Biochemist: The target is a putative quinol monooxygenase from Rubritalea.

Target sequence: MRLAVVVARFCEHKKLDMIAKKINLRAEVGCADALAALLVFMVEESKPEPGCVEYVLYQQKEEPEEFFLIEVWESGEHLEAHKQTAHFAQFKEKAPALVASKSSEELNHFL

Starting nanobody, numbered sequentially along the chain: QVQLVESGGGLVQPGGSLRLSCAASGIDFKNAVVGWYRQAPGKQRELVARSILSNNTDYADSVKGRFTISRDNDKSTVYLQMNSLKPEDTAVYYCNIVIIDLATFDLINSWGQGTQVTVSS

Structure prediction before any mutation:
């Protein structure tokens, strides 16, 4: 009972605190390389942030305009701090000209 | 300021090989989107090969299996190994680099001057 309770609380605590997101982005026509450069910049600047567990960029193998990010943050507070960074401000400034469509999905993060 | 110096072009017989090089200065090459484009007379410039973070590559269908893009981040150099060359590969080949400048946050899109590749018997 005690061990099961401790394990359950620890797992439940981690599950409730962490935020996992998939961000889908399609580049405007002719903008795939510029969007890739912006997203690589976001990866490299975001990885060292406090509470950044994962920040990984993918590109569709046969559709170079299609990208997605997998982001995992230790808490909603860490994600909100991320949104206040200079590199996030640069993304917000540059992305509208480079991105034809964007969507976001919240994910379950498994240990 | 980003500067690109291309080399390795020339005249080669069909079936031959060439290795193009593009040396870059003034950027953190590791994080750049790098690519090779080509333009034949009377045609539009077209993508040949692209590399993102050294382990993500994309190739035009016409060169898949024959051309290989690679990079040496320590030398700030990108390469295009061109094997089994055909007359239709004749073009001016351009190096392209796209990156966010960490000092200014500017989006930089820089091109080399081009190197001629001629495949002729």
């Amino acid at each position: 009972m005690r061990l099961a309770v401790v394990v359950a609380r620890f797992c439940e605590h981690k599950k409730l605190d962490m935020i996992a997101k998939k961000i889908n982005l399609r580049a405007e026509v002719g903008c795939a390389d510029a969007l890739a450069a912006l997203l690589v910049f976001m990866v490299e600047e975001s990885k060292p942030e406090p509470g950044c567990v994962e920040y990984v960029l993918y590109q569709q193998k046969e559709e170079p305009e299609e990208f997605f990010l997998i982001e995992v943050w230790e808490s909603g507070e860490h994600l909100e701090a991320h949104k206040q960074t200079a590199h996030f401000a640069q993304f917000k400034e540059k992305a509208p000209a480079l991105v034809a469509s964007k969507s976001s999905e919240e994910l379950n993060h498994f240990l | 300021q980003v500067q690109l110096v291309e080399s390795g072009g020339g005249l080669v017989q069909p079936g031959g090989s060439l290795r193009l090089s593009c040396a870059a200065s003034g950027i953190d090459f590791k994080n750049a989107v790098v690519g090779w484009y080509r333009q034949a007379p009377g045609k539009q410039r077209e993508l040949v090969a692209r590399s993102i973070l050294s382990n993500n590559t994309d190739y035009a269908d016409s060169v898949k299996g024959r051309f290989t893009i690679s990079r040496d981040n320590d030398k700030s150099t990108v390469y295009l190994q061109m094997n089994s060359l055909k007359p239709e590969d004749t073009a001016v080949y351009y190096c392209n680099i796209v990156i966010i400048d960490l000092a200014t946050f500017d989006l930089i899109n820089s091109w080399g001057q081009g190197t001629q590749v001629t495949v002729s018997s």

Structural biologist: The structures and binding effects we discuss may be plausible, but all are computed, not measured.

Biochemist: What does Leu102→Arg do in the binder's CDR3?

Structural biologist: Leu102 rests against target Phe41. The predicted effect is positive, and this variant becomes the current lead. Arginine keeps that contact and adds a salt bridge to target Glu45, so its long stem and charged tip probably suit this pair of neighbors. Elsewhere, binder Asn56 gains a hydrogen bond to target Gln59, while binder Leu53 loosens from target Val40.

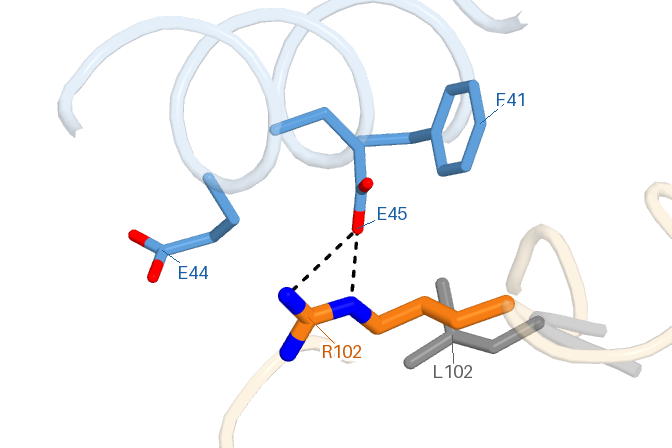
Leu102→Arg, with the old side chain gray, the new one orange, and target Phe41, Glu44 and Glu45 blue. Only one of the repeated predictions is pictured each time, with dashes for its possible hydrogen bonds; only those that persist from model to model count as bonds in the text.

Biochemist: What about Arg50→Trp + Phe105→Thr?

Structural biologist: Arg50, in CDR2, forms a salt bridge with target Asp33; Phe105, in CDR3, lies against target Phe41 and Gln90. The pair ranks worse. Tryptophan touches target Asp33 and Gln59 but supplies no charge, while threonine hydrogen-bonds to Gln90 but loses Phe41. Either loss could be responsible.

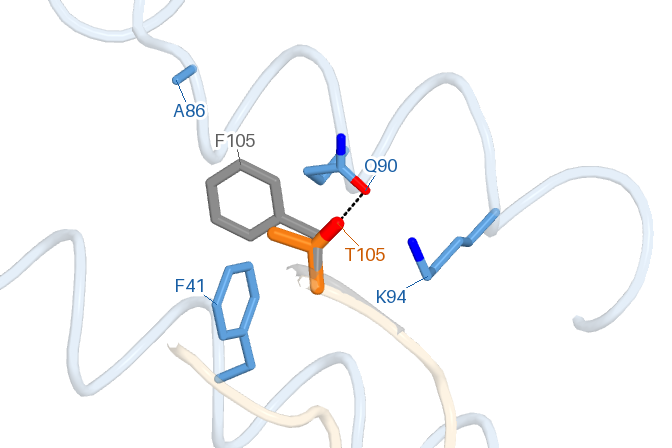
Phe105→Thr beside target Phe41, Ala86, Gln90 and Lys94.

Biochemist: How does Ile100→Val fare in CDR3?

Structural biologist: Ile100 sits among target Leu38, Phe41 and Lys94. Predicted affinity is about unchanged, so the current lead keeps isoleucine. Valine holds Leu38 and Phe41 without reaching Lys94, which suggests that contact is dispensable.

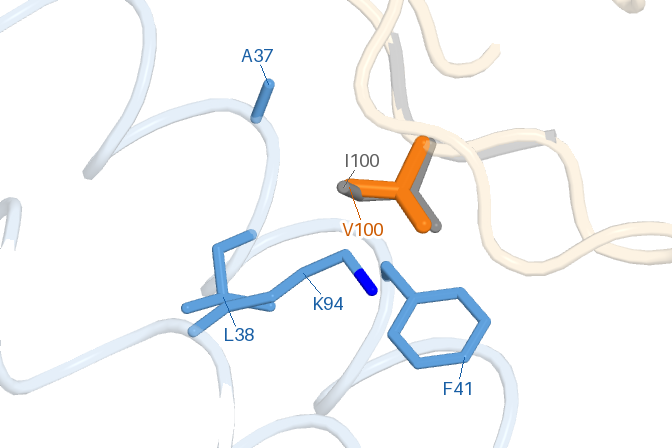
Ile100→Val among target Ala37, Leu38, Phe41 and Lys94.

Biochemist: And reversing a charge, with Arg102→Asp?

Structural biologist: Arg102 spans target Phe41 and Glu45. Predicted affinity decreases sharply. Aspartate gives up the Phe41 contact and puts a negative charge near Glu45, probably turning attraction into repulsion. The hydrogen bond from binder Asn56 to target Gln59 also disappears.

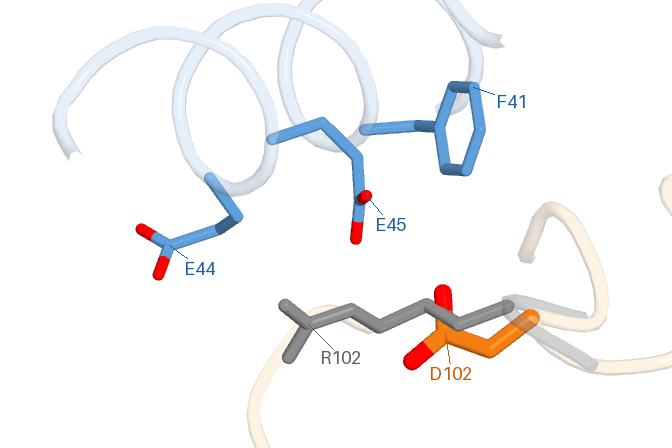
Arg102→Asp near target Phe41, Glu44 and Glu45.

Biochemist: What happens in CDR1 with Asn31→Phe + Val33→Glu?

Structural biologist: Asn31 grazes target Val40 and Glu44, and Val33 nestles against target Asp33, Ala36 and Ala37. By the model, this variant is far less likely to bind. It has no reliable placement on the target, so I cannot describe new contacts. A glutamate beside Asp33 is a plausible problem, but the phenylalanine could also contribute.

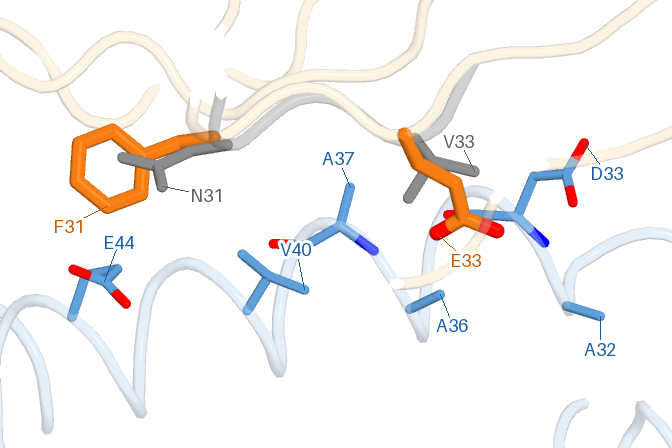
Asn31→Phe + Val33→Glu laid onto the earlier design's pose, near target Asp33, Ala36, Ala37, Val40 and Glu44.

Biochemist: What does Ile100→Trp give?

Structural biologist: Isoleucine contacts target Leu38, Phe41 and Lys94, and with tryptophan the modelled interface deteriorates greatly. The ring keeps Leu38 and Lys94 but loses Phe41. Despite some gains elsewhere, binder Arg50 and Val98 lose their packing against target Asp33 and Ala37, respectively, as though the bulk displaces its surroundings.

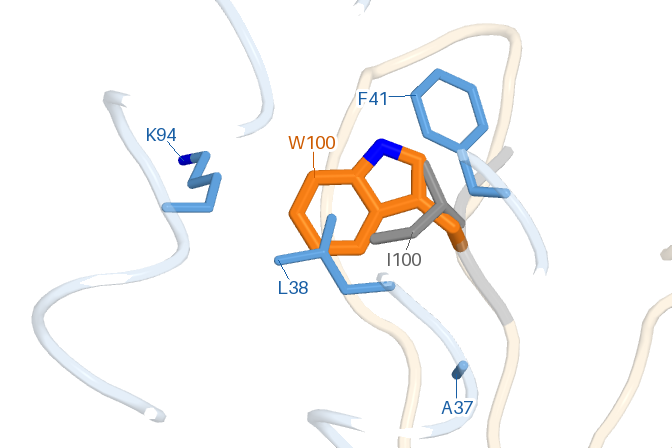
Ile100→Trp with target Ala37, Leu38, Phe41 and Lys94.

Biochemist: How about Asn31→Leu + Asp58→Asn?

Structural biologist: Asn31 only skims target Val40 and Glu44, as CDR2's Asp58 does target Pro64. Predicted affinity increases, and both mutations enter the current lead. Leucine settles against Val40 and Glu44, while Asn58 brushes target Gln59. Added nonpolar contact may help, as may removing a negative charge near an acidic surface; this trial cannot separate them.

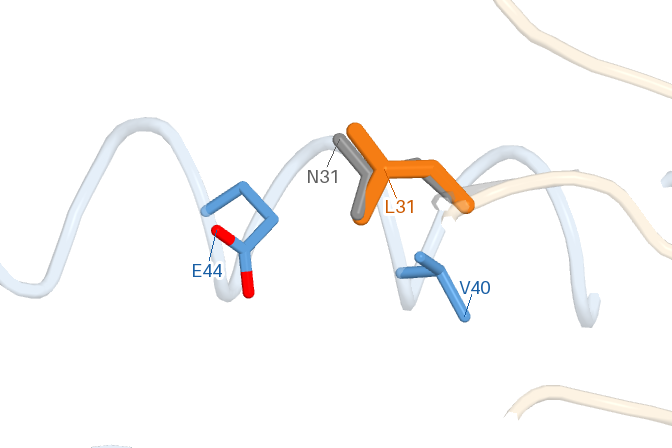
Asn31→Leu next to target Val40 and Glu44.

Biochemist: What comes of Arg50→Lys + Phe105→Ile?

Structural biologist: Arg50 pairs with target Asp33, and Phe105 now touches target Phe41, Ala86 and Gln90. The predicted effect is negative. Lysine preserves the salt bridge, but isoleucine misses Ala86, and binder Asn56 loses its bond to target Gln59. Keeping charge and hydrophobicity seems insufficient, so shape or reach probably matters at one or both sites.

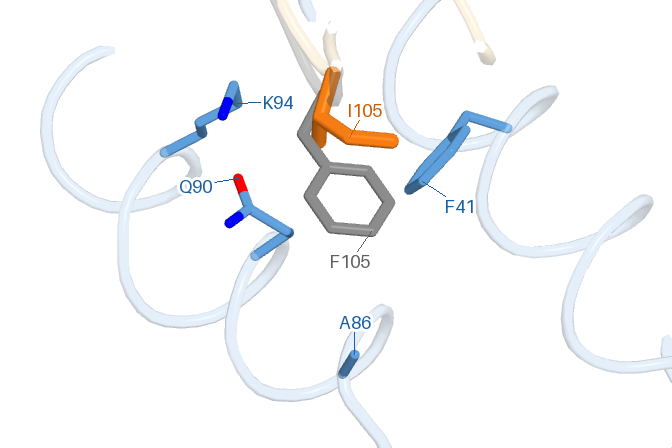
Phe105→Ile alongside target Phe41, Ala86, Gln90 and Lys94.

Biochemist: And Arg50→His + Asn96→Tyr?

Structural biologist: Both face target Asp33, Arg50 through its salt bridge and CDR3's Asn96 through a faint contact. This variant ranks worse. Histidine and tyrosine each hydrogen-bond to Asp33, but the salt bridge goes, as does the bond from binder framework Tyr37. The new bonds apparently fail to replace the old arrangement.

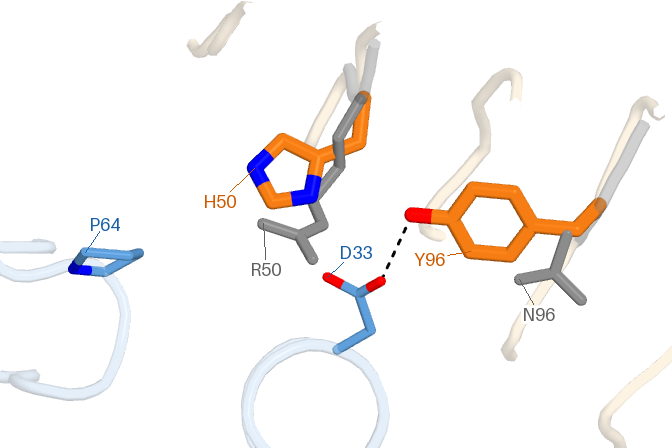
Arg50→His + Asn96→Tyr with target Asp33 and Pro64.

Biochemist: Does Ile52→Thr in CDR2 change anything?

Structural biologist: Ile52 lightly touches target Ala36, Val40 and Gln59. Predicted affinity decreases. Threonine retains only a glancing contact with Gln59, and binder Asn56 stops hydrogen-bonding to that residue. Even loose nonpolar contact may help to position this loop.

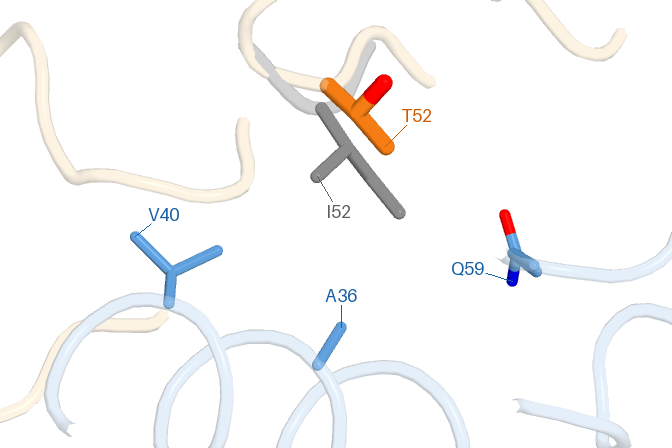
Ile52→Thr near target Ala36, Val40 and Gln59.

Biochemist: What about Asn58→Thr?

Structural biologist: Asn58 just reaches target Gln59. The ranking is about the same, and asparagine stays. Threonine makes no lasting target contact, but there was probably little to lose.

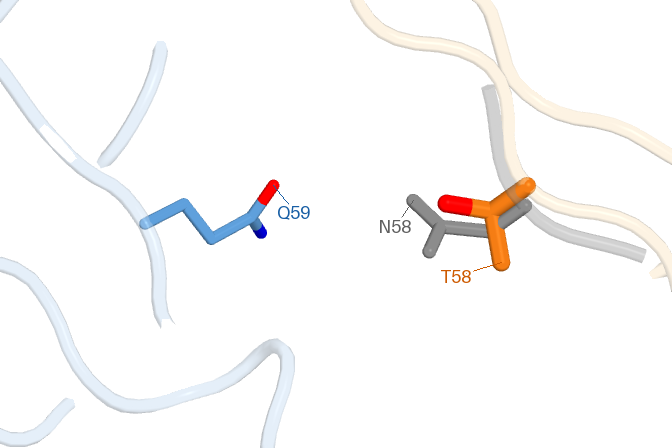
Asn58→Thr beside target Gln59.

Biochemist: How does Leu31→Thr + Leu53→Arg turn out?

Structural biologist: Leu31 lies on target Val40 and Glu44, while CDR2's Leu53 grazes Val40. The modelled interface deteriorates. Yet threonine keeps both partners, and arginine leans on Val40 and forms a salt bridge with Glu44. The contacts do not explain this result, and an extra salt bridge evidently guarantees nothing.

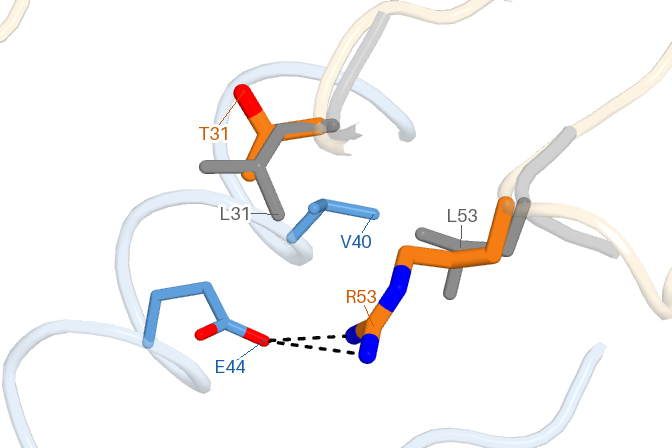
Leu31→Thr + Leu53→Arg by target Val40 and Glu44.

Biochemist: What is the prediction for Ile100→Tyr?

Structural biologist: Ile100 still meets target Leu38, Phe41 and Lys94. The variant is less likely to bind, by the model. Tyrosine keeps those partners and adds a hydrogen bond to target Gln90, so lost contacts are no explanation. As with tryptophan, the ring may fit poorly.

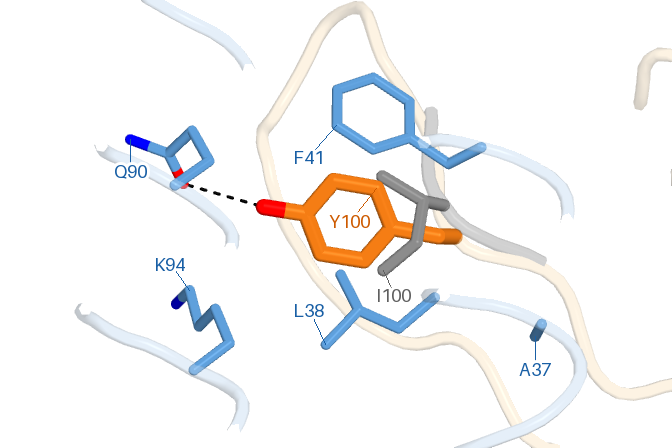
Ile100→Tyr amid target Leu38, Phe41, Gln90 and Lys94.

Biochemist: And Ile52→Phe + Ile100→Phe?

Structural biologist: Ile52 skims target Ala36, Val40 and Gln59; Ile100 rests on target Leu38, Phe41 and Lys94. The predicted effect is strongly negative. Phe52 presses against Ala36 and Gln59, and Phe100 adds target Ala37 to the existing partners. Crowding would fit the other aromatic results at position 100, though either ring could be at fault.

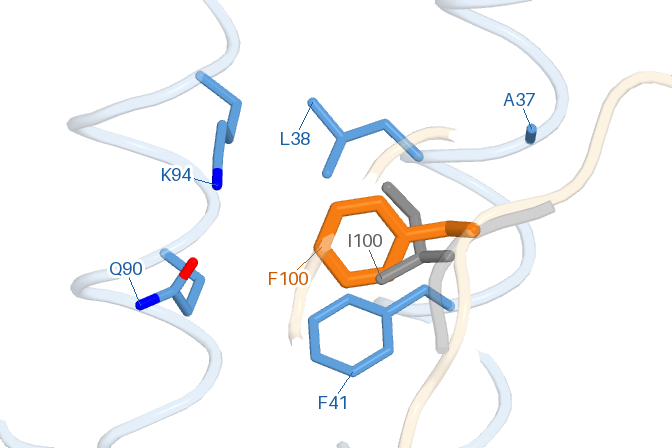
Ile100→Phe among target Ala37, Leu38, Phe41 and Lys94.

Biochemist: What does Ile99→Val do in CDR3?

Structural biologist: Ile99 has only marginal contact with target Ala37. The predicted effect is neutral, so the current lead stands. Valine touches Ala37 just as lightly, suggesting that the extra methyl group contributes little.

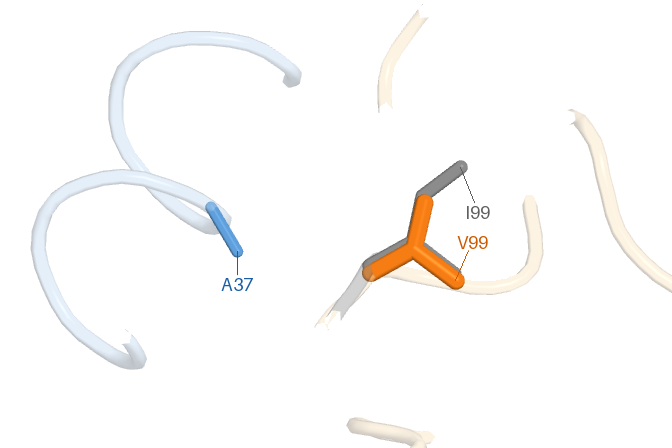
Ile99→Val next to target Ala37.

Biochemist: How about Asn58→Ser?

Structural biologist: Asn58 brushes target Gln59. Predicted affinity holds roughly steady, and the mutation is not kept. Like threonine, serine finds no stable partner, so this position seems tolerant in the current lead.

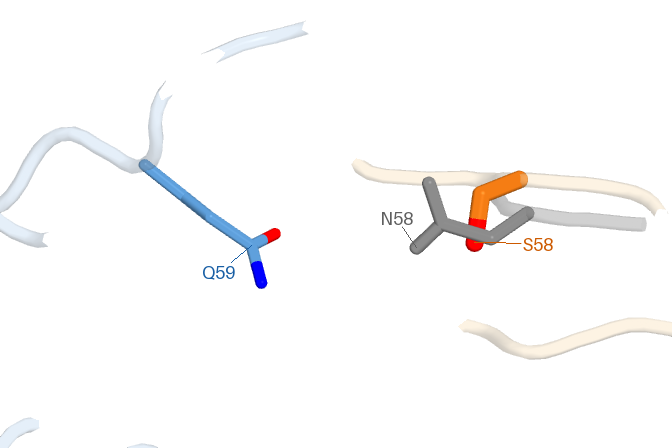
Asn58→Ser near target Gln59.

Biochemist: What follows from Asn56→Ala + Ile100→Val?

Structural biologist: Asn56, in CDR2, hydrogen-bonds to target Gln59, and Ile100 contacts target Leu38, Phe41 and Lys94. The modelled interface improves, and both mutations join the current lead. Alanine scarcely reaches Gln59, but binder Asn58 takes over the hydrogen bond, and binder Ile52 settles onto target Ala36 and Phe67. Valine again lets go of Lys94. Since valine alone was neutral earlier, a CDR2 rearrangement is the likelier cause, although alanine is not tested alone.

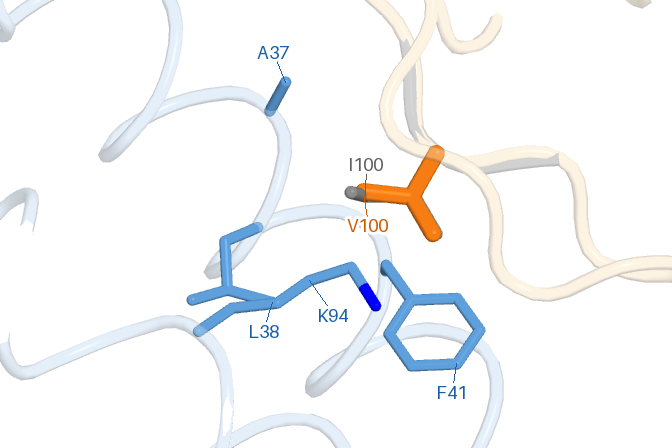
Ile100→Val with target Ala37, Leu38, Phe41 and Lys94.

Biochemist: And Ile52→Tyr + Ile99→Thr?

Structural biologist: Ile52 now lies against target Ala36 and Phe67, while Ile99 grazes target Ala37. This pair ranks far worse. Tyrosine keeps Ala36 and hydrogen-bonds to target Gln59 but loses Phe67; threonine still only grazes Ala37. Binder Asn58 loses its bond to Gln59, and binder Val98 its packing on Ala37. The ring may disrupt CDR2, or threonine may unsettle CDR3.

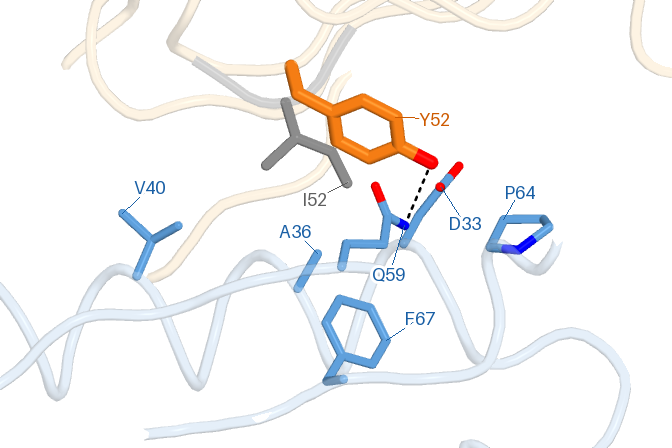
Ile52→Tyr beside target Ala36, Val40, Gln59 and Phe67.

Biochemist: Which design comes out best overall?

Structural biologist: The one carrying Asn31→Leu + Asn56→Ala + Asp58→Asn + Ile100→Val + Leu102→Arg. It ranks far better than the start, and its interface is predicted with confidence.

Its sequence is: QVQLVESGGGLVQPGGSLRLSCAASGIDFKLAVVGWYRQAPGKQRELVARSILSNATNYADSVKGRFTISRDNDKSTVYLQMNSLKPEDTAVYYCNIVIVDRATFDLINSWGQGTQVTVSS

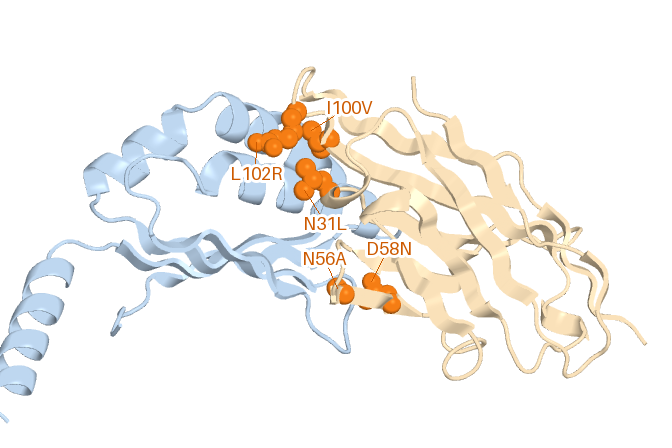
The final complex, with the target pale blue, the binder pale orange and side chains that differ from the start as orange spheres.

Biochemist: So what does this target want from a binder?

Structural biologist: The predictions favor nonpolar cover along the target helix that carries Ala36, Ala37, Leu38, Val40 and Phe41. Binder Leu31, Val33, Ile52, Leu53, Val98, Val100 and Leu107 cover that helix with aliphatic side chains, and position 100 accepts valine or isoleucine. Binder Phe105 links target Phe41 with Ala86 and Gln90, and makes a backbone hydrogen bond to target Lys94.

They also favor matched polar partners: binder Arg102 for target Glu45, and binder Arg50 and Tyr37 for target Asp33. In the best design, a small residue at binder position 56 accompanies a hydrogen bond from binder Asn58 to target Gln59.

On the binder, they disfavor a negative charge at 102, aromatic rings at 100 and threonine at 52. Rings at 52, glutamate at 33 and replacements for Arg50 or Phe105 also look risky, though that evidence comes only from paired mutations.